# Antibody Fv mutants against a HeH/LEM domain-containing protein

The target is a HeH/LEM domain-containing protein, or possibly one domain of it. Its site combines side chains from β-strands, the neighboring loops and part of a helix. The binder is an antibody Fv, with its heavy chain (HC) and light chain (LC) each numbered sequentially as shown. Every structure and binding outcome here comes from computation rather than experiment.

Target sequence: MAYRVKARFFDLLDNSFLYEVGDSFPRKGYEPSKERLESLLSSNNTEHKPFIEVSGNGNSLDGLKVDELKAKAAELGIELPSNAKKAEIIELLQAHI

Starting Fv: VH: EVQLVQSGAEVKKPGSSVKVSCKASGGSFRRSLISWVRQAPGQGLEWMGGIFTIVGETNYAQKFQGRVTITADESTSTAYMELSSLRSEDTAVYYCARRLIMTPKPSSVSWGQGTLVTVSS VL: NFMLTQPHSVSESPGKTVTISCTRSSGSINPPLLYWYQQRPGSAPTTVIYRGNQRPSGVPDRFSGSIDSSSNSASLTISGLKTEDEADYYCQSGDETSPAAVFGGGTKLTVL

A model of the two together, with the target as the first chain:
């Protein structure tokens, strides 16, 4: 899964590596945890804003129906919450791929 | 050898401003996070804010937001901290500290010698 | 928006071992963002541990740092205590997203 930087930040867990808007995330040779990715993708962090987004250059998961997204999760062995919403399924798929 | 040398002690009146300098030698000034930390007499260390010198991005503690300004001048390898609207409670030793960033290996933190600022009538 | 809690003072005899704790009030303690500083009376702080357990050049190997995730705390351990170790010790941490730093309240180490 590829990500693009949407707000400038210094990655404090990666020796303050600087990311500018439009850069690819992560940098070559760095593997962030799933928890780190979820924090940077969401507003649920101390800065209350997302810093990265899924790159639009790959196949868009937004265009898939929920049933199609669930089928992809099953193929990858990804377990979904019983009431997962489309956005949650997409986030889980993007973090895995 | 990495060293941080700060400007000398100052005595200020309430309501005035102070600007403390911190000159770095050794290492890359451009690749620095420079922080300002103060210590009131008999008290602990208190973070005031910092600057990522490569782009001039600053971050301030909420307590000092609106009164503190941190800047950096790459041509002289010097960071500055200016504190305005001084009160007696601002009497403290002010330290700068530097961590090199964006390097292959993470680095430790270097500290300046401190600058005593006394605010009295 | 968290606090770091340290004991106010600790004491121990020369040659013995002391451990100073640093407990984070909310959010997980994060080793890459954790530092320990020593401050002798009248002097600027110096770094004795960075990134949770790393020693800067010149810091004796009797200084060590550790993390206990279950108690959400860091520890500074000083073995083979010397009278020169008598100082104030501060932990510092930041958040993984915000560059703001938080200091613990400091611990006065007395070597008797």
């Amino acid at each position: 899964m590829a990500y693009r930087v949407k707000a400038r930040f210094f990655d404090l867990l990666d020796n303050s590596f600087l990311y500018e808007v439009g850069d690819s995330f992560p940098r070559k040779g760095y593997e962030p945890s799933k928890e780190r990715l979820e924090s940077l993708l969401s507003s649920n962090n101390t800065e209350h804003k997302p810093f990265i987004e899924v790159s639009g250059n790959g196949n868009s998961l937004d265009g898939l129906k929920v049933d199609e997204l669930k089928a992809k999760a099953a193929e990858l062995g990804i377990e979904l919450p019983s009431n997962a919403k489309k956005a949650e399924i997409i986030e889980l798929l993007q973090a895995h791929i | 050898e990495v060293q941080l040398v700060q400007s000398g002690a100052e005595v200020k009146k309430p309501g005035s401003s102070v600007k403390v300098s911190c000159k770095a030698s050794g290492g890359s000034f451009r690749r620095s996070l420079i922080s300002w930390v103060r210590q009131a007499p008999g008290q602990g260390l208190e973070w005031m804010g910092g600057i990522f010198t490569i782009v001039g991005e600053t971050n301030y503690a909420q307590k000092f937001q609106g009164r503190v300004t941190i800047t950096a001048d790459e041509s002289t390898s010097t960071a500055y901290m200016e504190l305005s609207s001084l009160r007696s409670e601002d009497t403290a030793v002010y330290y700068c500290a530097r961590r090199l960033i964006m390097t292959p290996k993470p680095s430790s933190v270097s500290w300046g010698q401190g600058t005593l600022v006394t605010v009295s009538s | 928006n968290f606090m770091l809690t340290q004991p106010h003072s600790v004491s121990e005899s020369p040659g013995k071992t002391v451990t100073i704790s640093c407990t984070r009030s909310s959010g997980s303690i994060n080793p890459p963002l954790l530092y320990w500083y020593q401050q002798r009376p009248g002097s600027a702080p110096t770094t004795v541990i960075y990134r949770g357990n790393q020693r800067p050049s010149g810091v004796p190997d009797r200084f060590s740092g550790s993390i206990d995730s279950s108690s959400n705390s860091a520890s500074l351990t000083i073995s083979g205590l010397k009278t020169e170790d008598e100082a104030d010790y501060y932990c510092q941490s930041g958040d993984e997203t915000s560059p703001a730093a938080v200091f613990g309240g400091g611990t006065k180490l007395t070597v008797l």

In the starting model, CDR-H2 gathers around target F10 and R8, while CDR-H3 runs along target N15, S16 and L18. CDR-L1 and CDR-L3 share target L12 and L13, and CDR-L3 also reaches target R36 and the loop from N45 to E47. Each mutant is built on and compared with the parent, the best design up to that point.

## CDR-H2 at target F10

HC F52G removes an aromatic ring that rests against target F10. The variant is predicted to bind far more weakly than the parent. It yields no reliable pose, so its contacts are unknown. Glycine offers no side chain to cover the target ring and also loosens the backbone, and either effect could contribute. HC F52 stays.

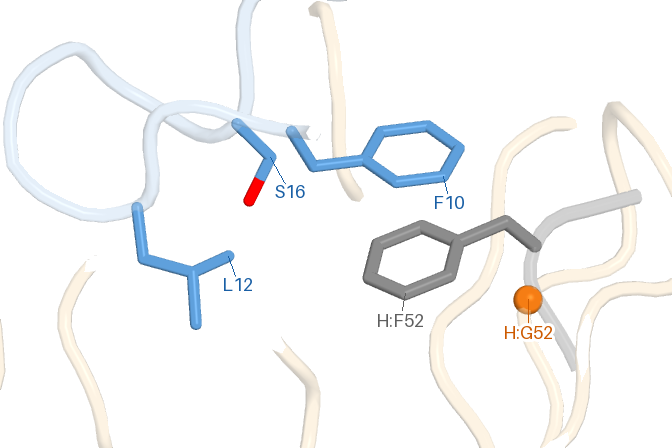
HC F52G near target F10, L12 and S16, with the old side chain in gray, the new residue in orange and target residues in blue. The close-ups each come from a single predicted structure, whose polar contacts are dashed; some don't hold up in repeat predictions, and the text doesn't count them.

## CDR-L3 between target L13 and R36

LC E96I replaces a glutamate that lies against target L13 and hydrogen-bonds through its backbone to target R36. The computed verdict is reduced binding. The mutant cannot be placed on the target with confidence. A backbone bond does not itself require glutamate, but a negative charge near the arginine may help hold the loop in position.

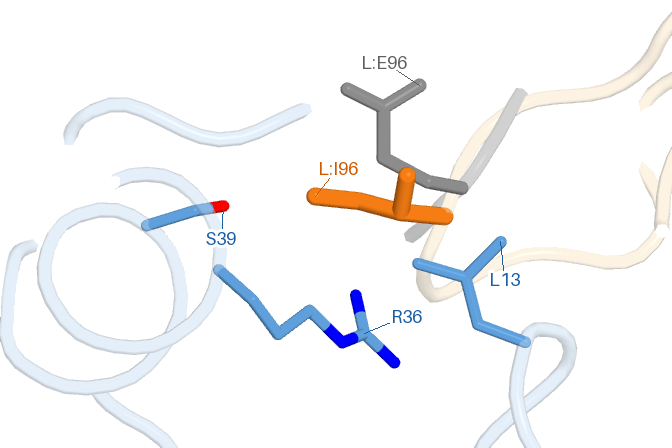
LC E96I beside target L13, R36 and S39.

LC E96L puts leucine at the same position, next to target L13 and R36. It appears detrimental to predicted binding, and again no dependable pose emerges. Leucine lacks the β-branch of isoleucine, so branching alone is an unlikely explanation. Both mutations trade a charged side chain for a hydrocarbon, which suggests that this position prefers polarity despite the nearby target leucine. The parent keeps LC E96.

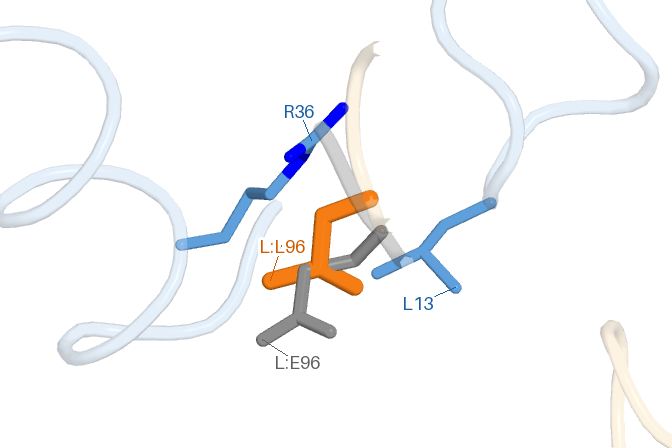
LC E96L beside target L13 and R36.

## The HC isoleucines around target F10

HC I101S puts a small hydroxyl side chain in place of a CDR-H3 isoleucine that contacts target F10 and S16. This mutation in the binder is predicted to weaken binding to the target. The bound arrangement is too uncertain to describe, but serine probably covers less of the phenyl ring and is more costly to bury. The mutation is dropped.

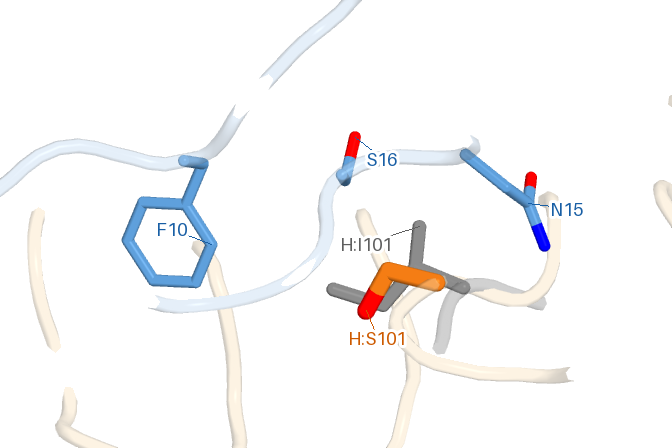
HC I101S with target F10, N15 and S16.

HC I54F enlarges a CDR-H2 residue that also touches target F10. In models of the complex, the variant binds less favorably than the parent. There is no trustworthy pose to inspect. One plausible reading is that a rigid ring fits poorly among the HC side chains already clustered there, even though it is hydrophobic. HC I54 stays.

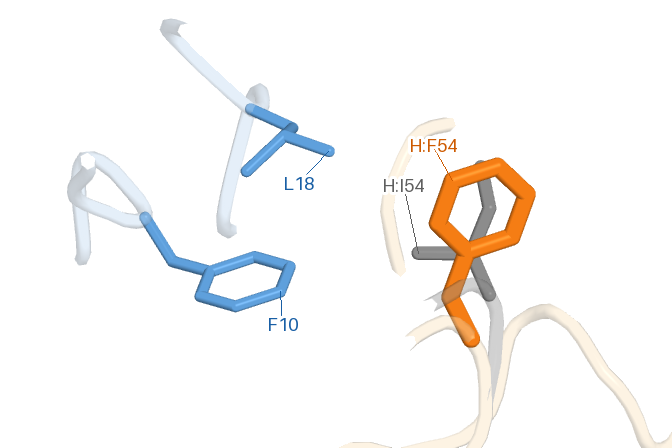
HC I54F with target F10 and L18.

## CDR-L3 near target N45

LC T97I changes a threonine in contact with target N45 to a larger, nonpolar residue that is also β-branched. The variant is expected to bind more strongly than the parent. The isoleucine still meets target N45 and now reaches target L40, E47 and F51. The gain probably comes from covering the hydrophobic surface of the leucine and phenylalanine, which threonine does not engage. This mutant becomes the parent.

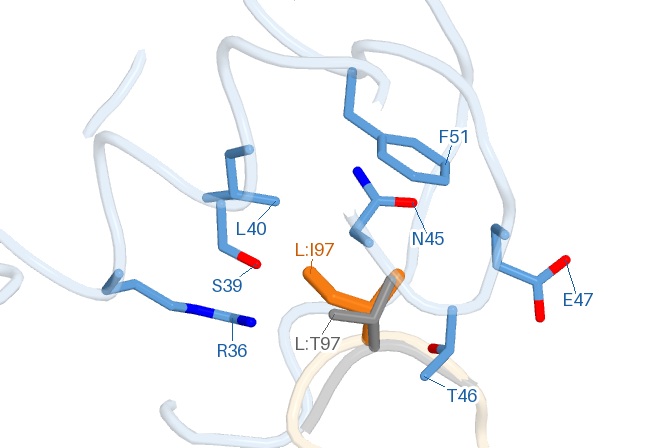
LC T97I among target residues including L40, N45, E47 and F51.

## The HC loops along target R8 to L18

HC L100P introduces proline at a CDR-H3 position that only grazes target N15. The predicted verdict is reduced binding. Proline is just as peripheral, but contacts shift elsewhere. HC R99 loses its hydrogen bond to target N15 and HC E57 leaves target F10, while HC F52 meets target L12 and LC E96 settles against target R36. Proline may be reshaping the loop and altering how the Fv sits. HC L100 is retained.

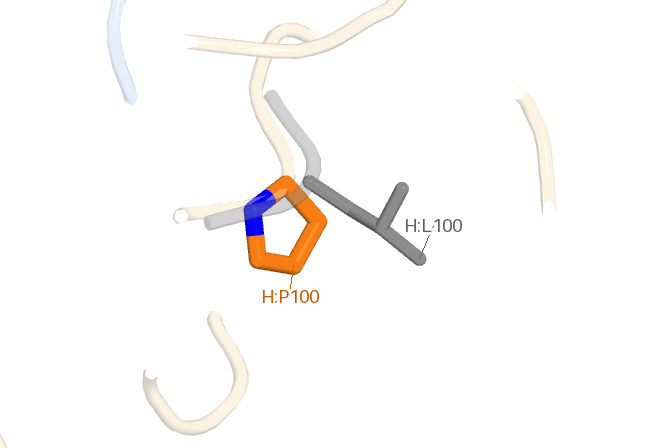
HC L100P, with no target residue close enough to be drawn.

HC M102Q alters a methionine that lies on target L18 and shares a backbone-to-backbone hydrogen bond with target N15. The mutation appears detrimental to modelled binding. Glutamine keeps that bond and adds one to the backbone of target S16, but the leucine contact disappears. The added bond apparently does not repay the lost nonpolar contact and the cost of taking an amide out of water. Methionine stays.

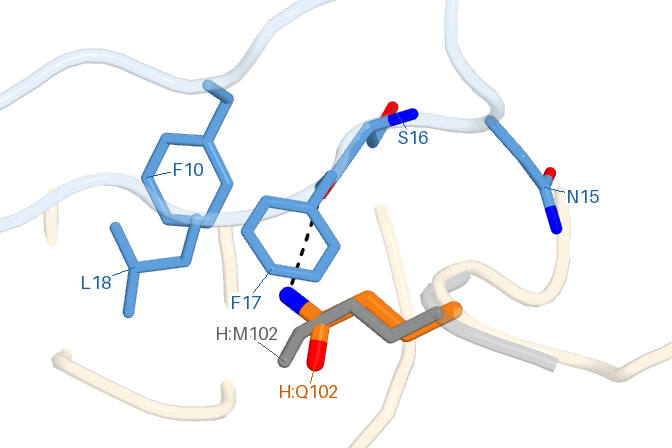
HC M102Q alongside target F10, N15, S16, F17 and L18.

HC V55I adds one carbon to a CDR-H2 side chain that touches target R8 and F10. The prediction is that it leaves binding about as it is. Isoleucine contacts the same target residues, so the extra bulk seems to be tolerated without burying much useful surface. The parent keeps valine.

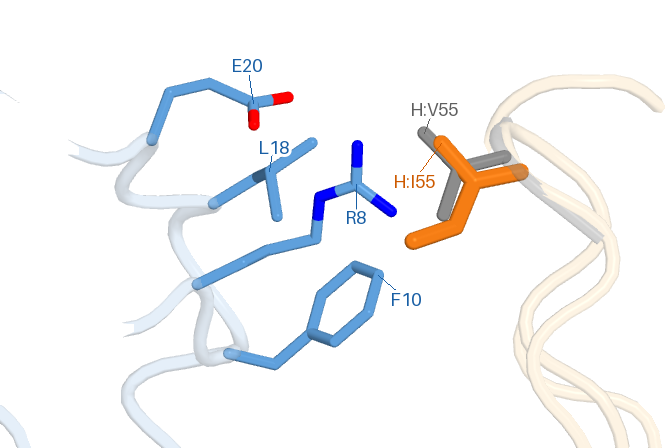
HC V55I near target R8, F10, L18 and E20.

HC R99Q shortens and neutralizes a CDR-H3 arginine that hydrogen-bonds to target N15 and S16. In the modelled complex, the variant binds about as favorably as the parent. Glutamine loses those bonds and only brushes target N15. They may be worth little on balance, since polar groups can also bond to water. The mutation is not carried forward.

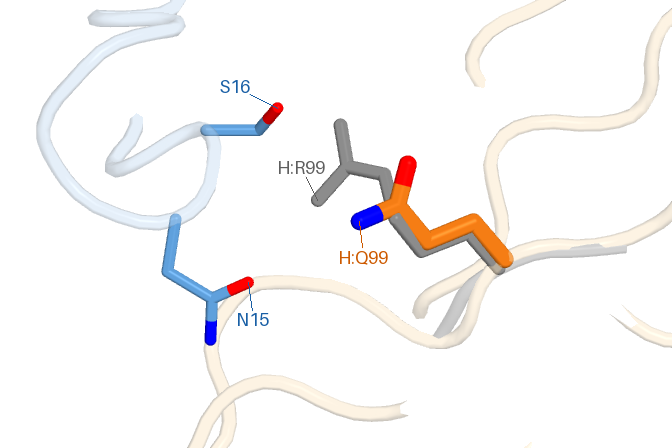
HC R99Q near target N15 and S16.

## The LC loops at target T46 and L13

LC D95P replaces a CDR-L3 aspartate that both touches and hydrogen-bonds to target T46. The variant is predicted to show weaker binding than the parent. Proline stays against the threonine without the hydrogen bond, and LC S98 also loses its bond to target E47. HC F52 gains contact with target L12, but this apparently does not offset the reduced polar attachment of CDR-L3. LC D95 stays.

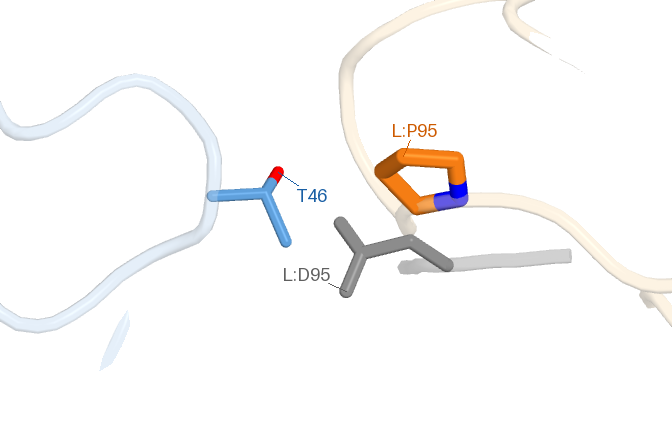
LC D95P next to target T46.

LC P32N exchanges a CDR-L1 proline resting on target L13 for a polar, more flexible residue. The computed verdict is reduced binding. Asparagine makes only marginal contact with the leucine. The proline ring likely supplies a matching nonpolar surface and may also steady the loop, and it remains in the parent.

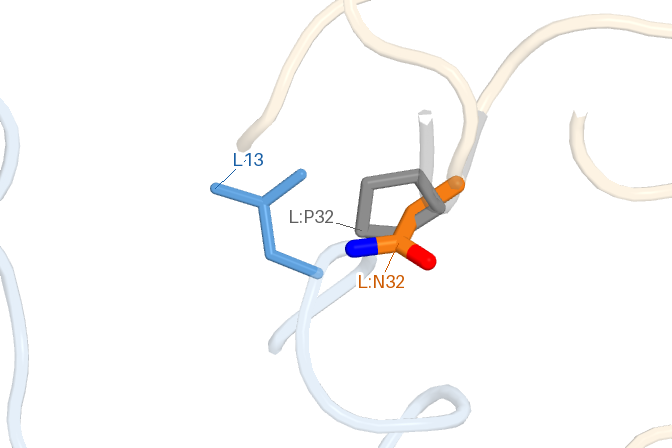
LC P32N next to target L13.

## CDR-H3 and CDR-L3 across the site

HC I101P places proline where isoleucine meets target F10 and S16. It appears severely detrimental to predicted binding, and the model settles on no credible complex. As with serine, reduced coverage of the target ring is a likely cost. Proline also restricts the backbone just before HC M102 and T103, whose main chain bonds to target N15, which could explain the larger loss. HC I101 stays.

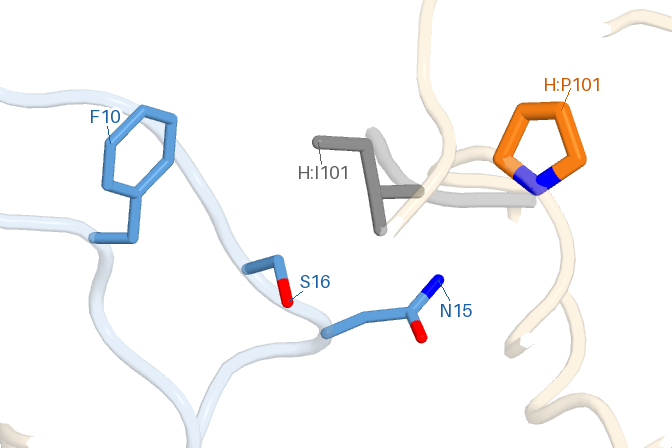
HC I101P with target F10, N15 and S16.

LC D95G removes the side chain of the aspartate that contacts and hydrogen-bonds to target T46. This mutation is computed to weaken binding to the target. Glycine loses the bond and only skims target L12 and T46. Elsewhere, LC E96 gains a backbone-to-backbone bond with target L12, HC F52 touches that same leucine, and LC I97 reaches target F9. Meanwhile HC E57 leaves target F10, and target N15 loses its bond with HC R99 and its contact with HC P106.

Such a broad shift makes the cause hard to isolate. Still, rigid proline and flexible glycine both give up the bond to target T46 and both fare worse, which suggests that it matters. The parent keeps aspartate.

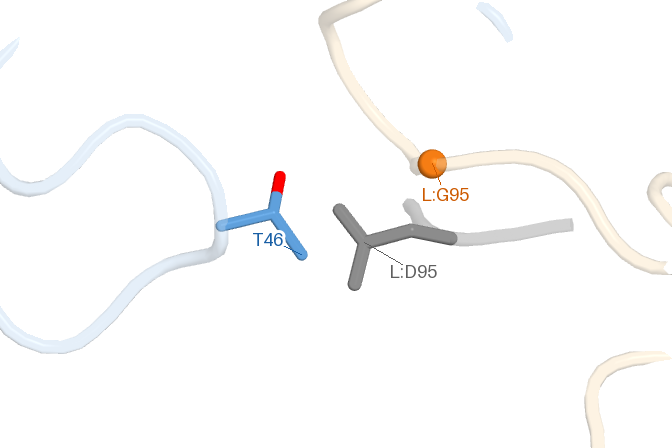
LC D95G next to target T46.

HC K105H changes a CDR-H3 lysine at the rim of the interface, in faint contact with target N15. In models of the complex, the variant binds about as favorably as the parent. Histidine is similarly detached, so neither side chain seems to contribute much. Lysine is retained.

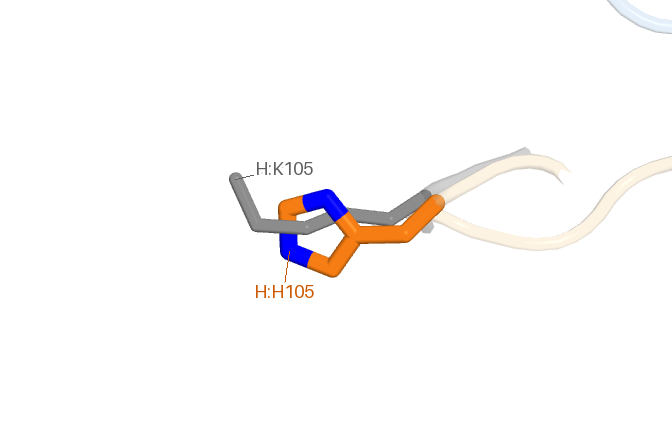
HC K105H, with no target residue near enough to be shown.

LC S98T adds a methyl group to a CDR-L3 serine that touches and hydrogen-bonds to target E47. The variant is expected to show stronger binding than the parent. Threonine preserves both interactions and adds a hydrogen bond to target T46. Its β-branch may hold the hydroxyl in an orientation that suits this polar loop. The mutation is carried forward.

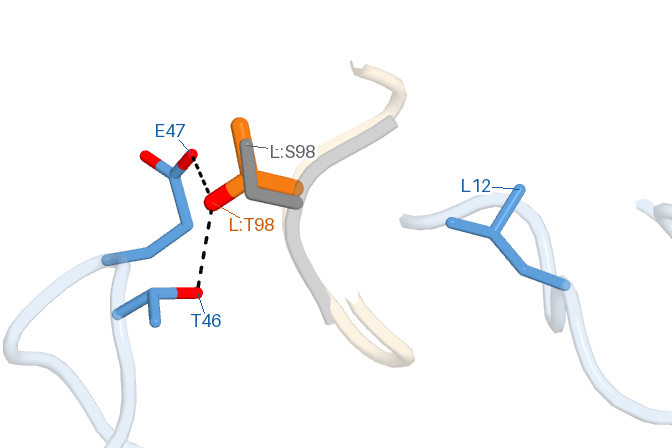
LC S98T with target L12, T46 and E47.

## The whole interface

The best design is LC T97I/S98T, with the HC unchanged. It is predicted to bind far better than the starting Fv, and confidence in its modelled interface is moderate.

Final Fv: VH: EVQLVQSGAEVKKPGSSVKVSCKASGGSFRRSLISWVRQAPGQGLEWMGGIFTIVGETNYAQKFQGRVTITADESTSTAYMELSSLRSEDTAVYYCARRLIMTPKPSSVSWGQGTLVTVSS VL: NFMLTQPHSVSESPGKTVTISCTRSSGSINPPLLYWYQQRPGSAPTTVIYRGNQRPSGVPDRFSGSIDSSSNSASLTISGLKTEDEADYYCQSGDEITPAAVFGGGTKLTVL

In this model, LC I97 contacts target L40, E47 and F51, though no longer N45, and LC T98 bonds to target T46 and E47. Beyond the mutated positions, HC I54 now reaches target L18, and LC N30 joins the contacts on target L13.

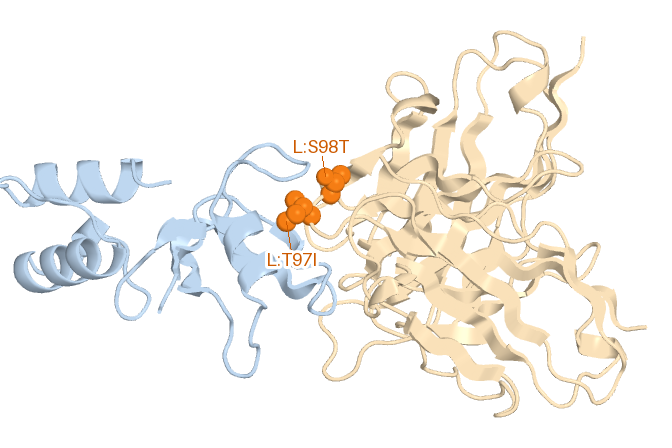
The whole final complex, with the target in pale blue, the Fv in pale orange and the side chains of LC T97I/S98T as orange spheres.

The predictions favor well-fitted nonpolar cover for the target's hydrophobic residues. Around target F10, that means an aromatic ring at HC 52 and branched aliphatic side chains at HC 54, 55 and 101, with valine and isoleucine about equal at HC 55. Methionine at HC 102 suits target L18, proline at LC 32 suits target L13, and isoleucine at LC 97 extends the cover to target L40 and F51.

The favored polar residues lie in CDR-L3: aspartate at LC 95 and threonine at LC 98 for the target T46–E47 loop, and glutamate at LC 96 near target R36. HC 99 and 105 look less demanding, each tolerating the one substitution tried.

The predictions argue against shrinking HC 52 or 101, placing phenylalanine at HC 54, putting proline at HC 100 or 101, making LC 96 aliphatic, or giving up the hydrogen bond at LC 95. They also disfavor polar amides in place of the nonpolar contacts at HC 102 and LC 32. On this surface, a new hydrogen bond looks most useful when the existing packing is preserved.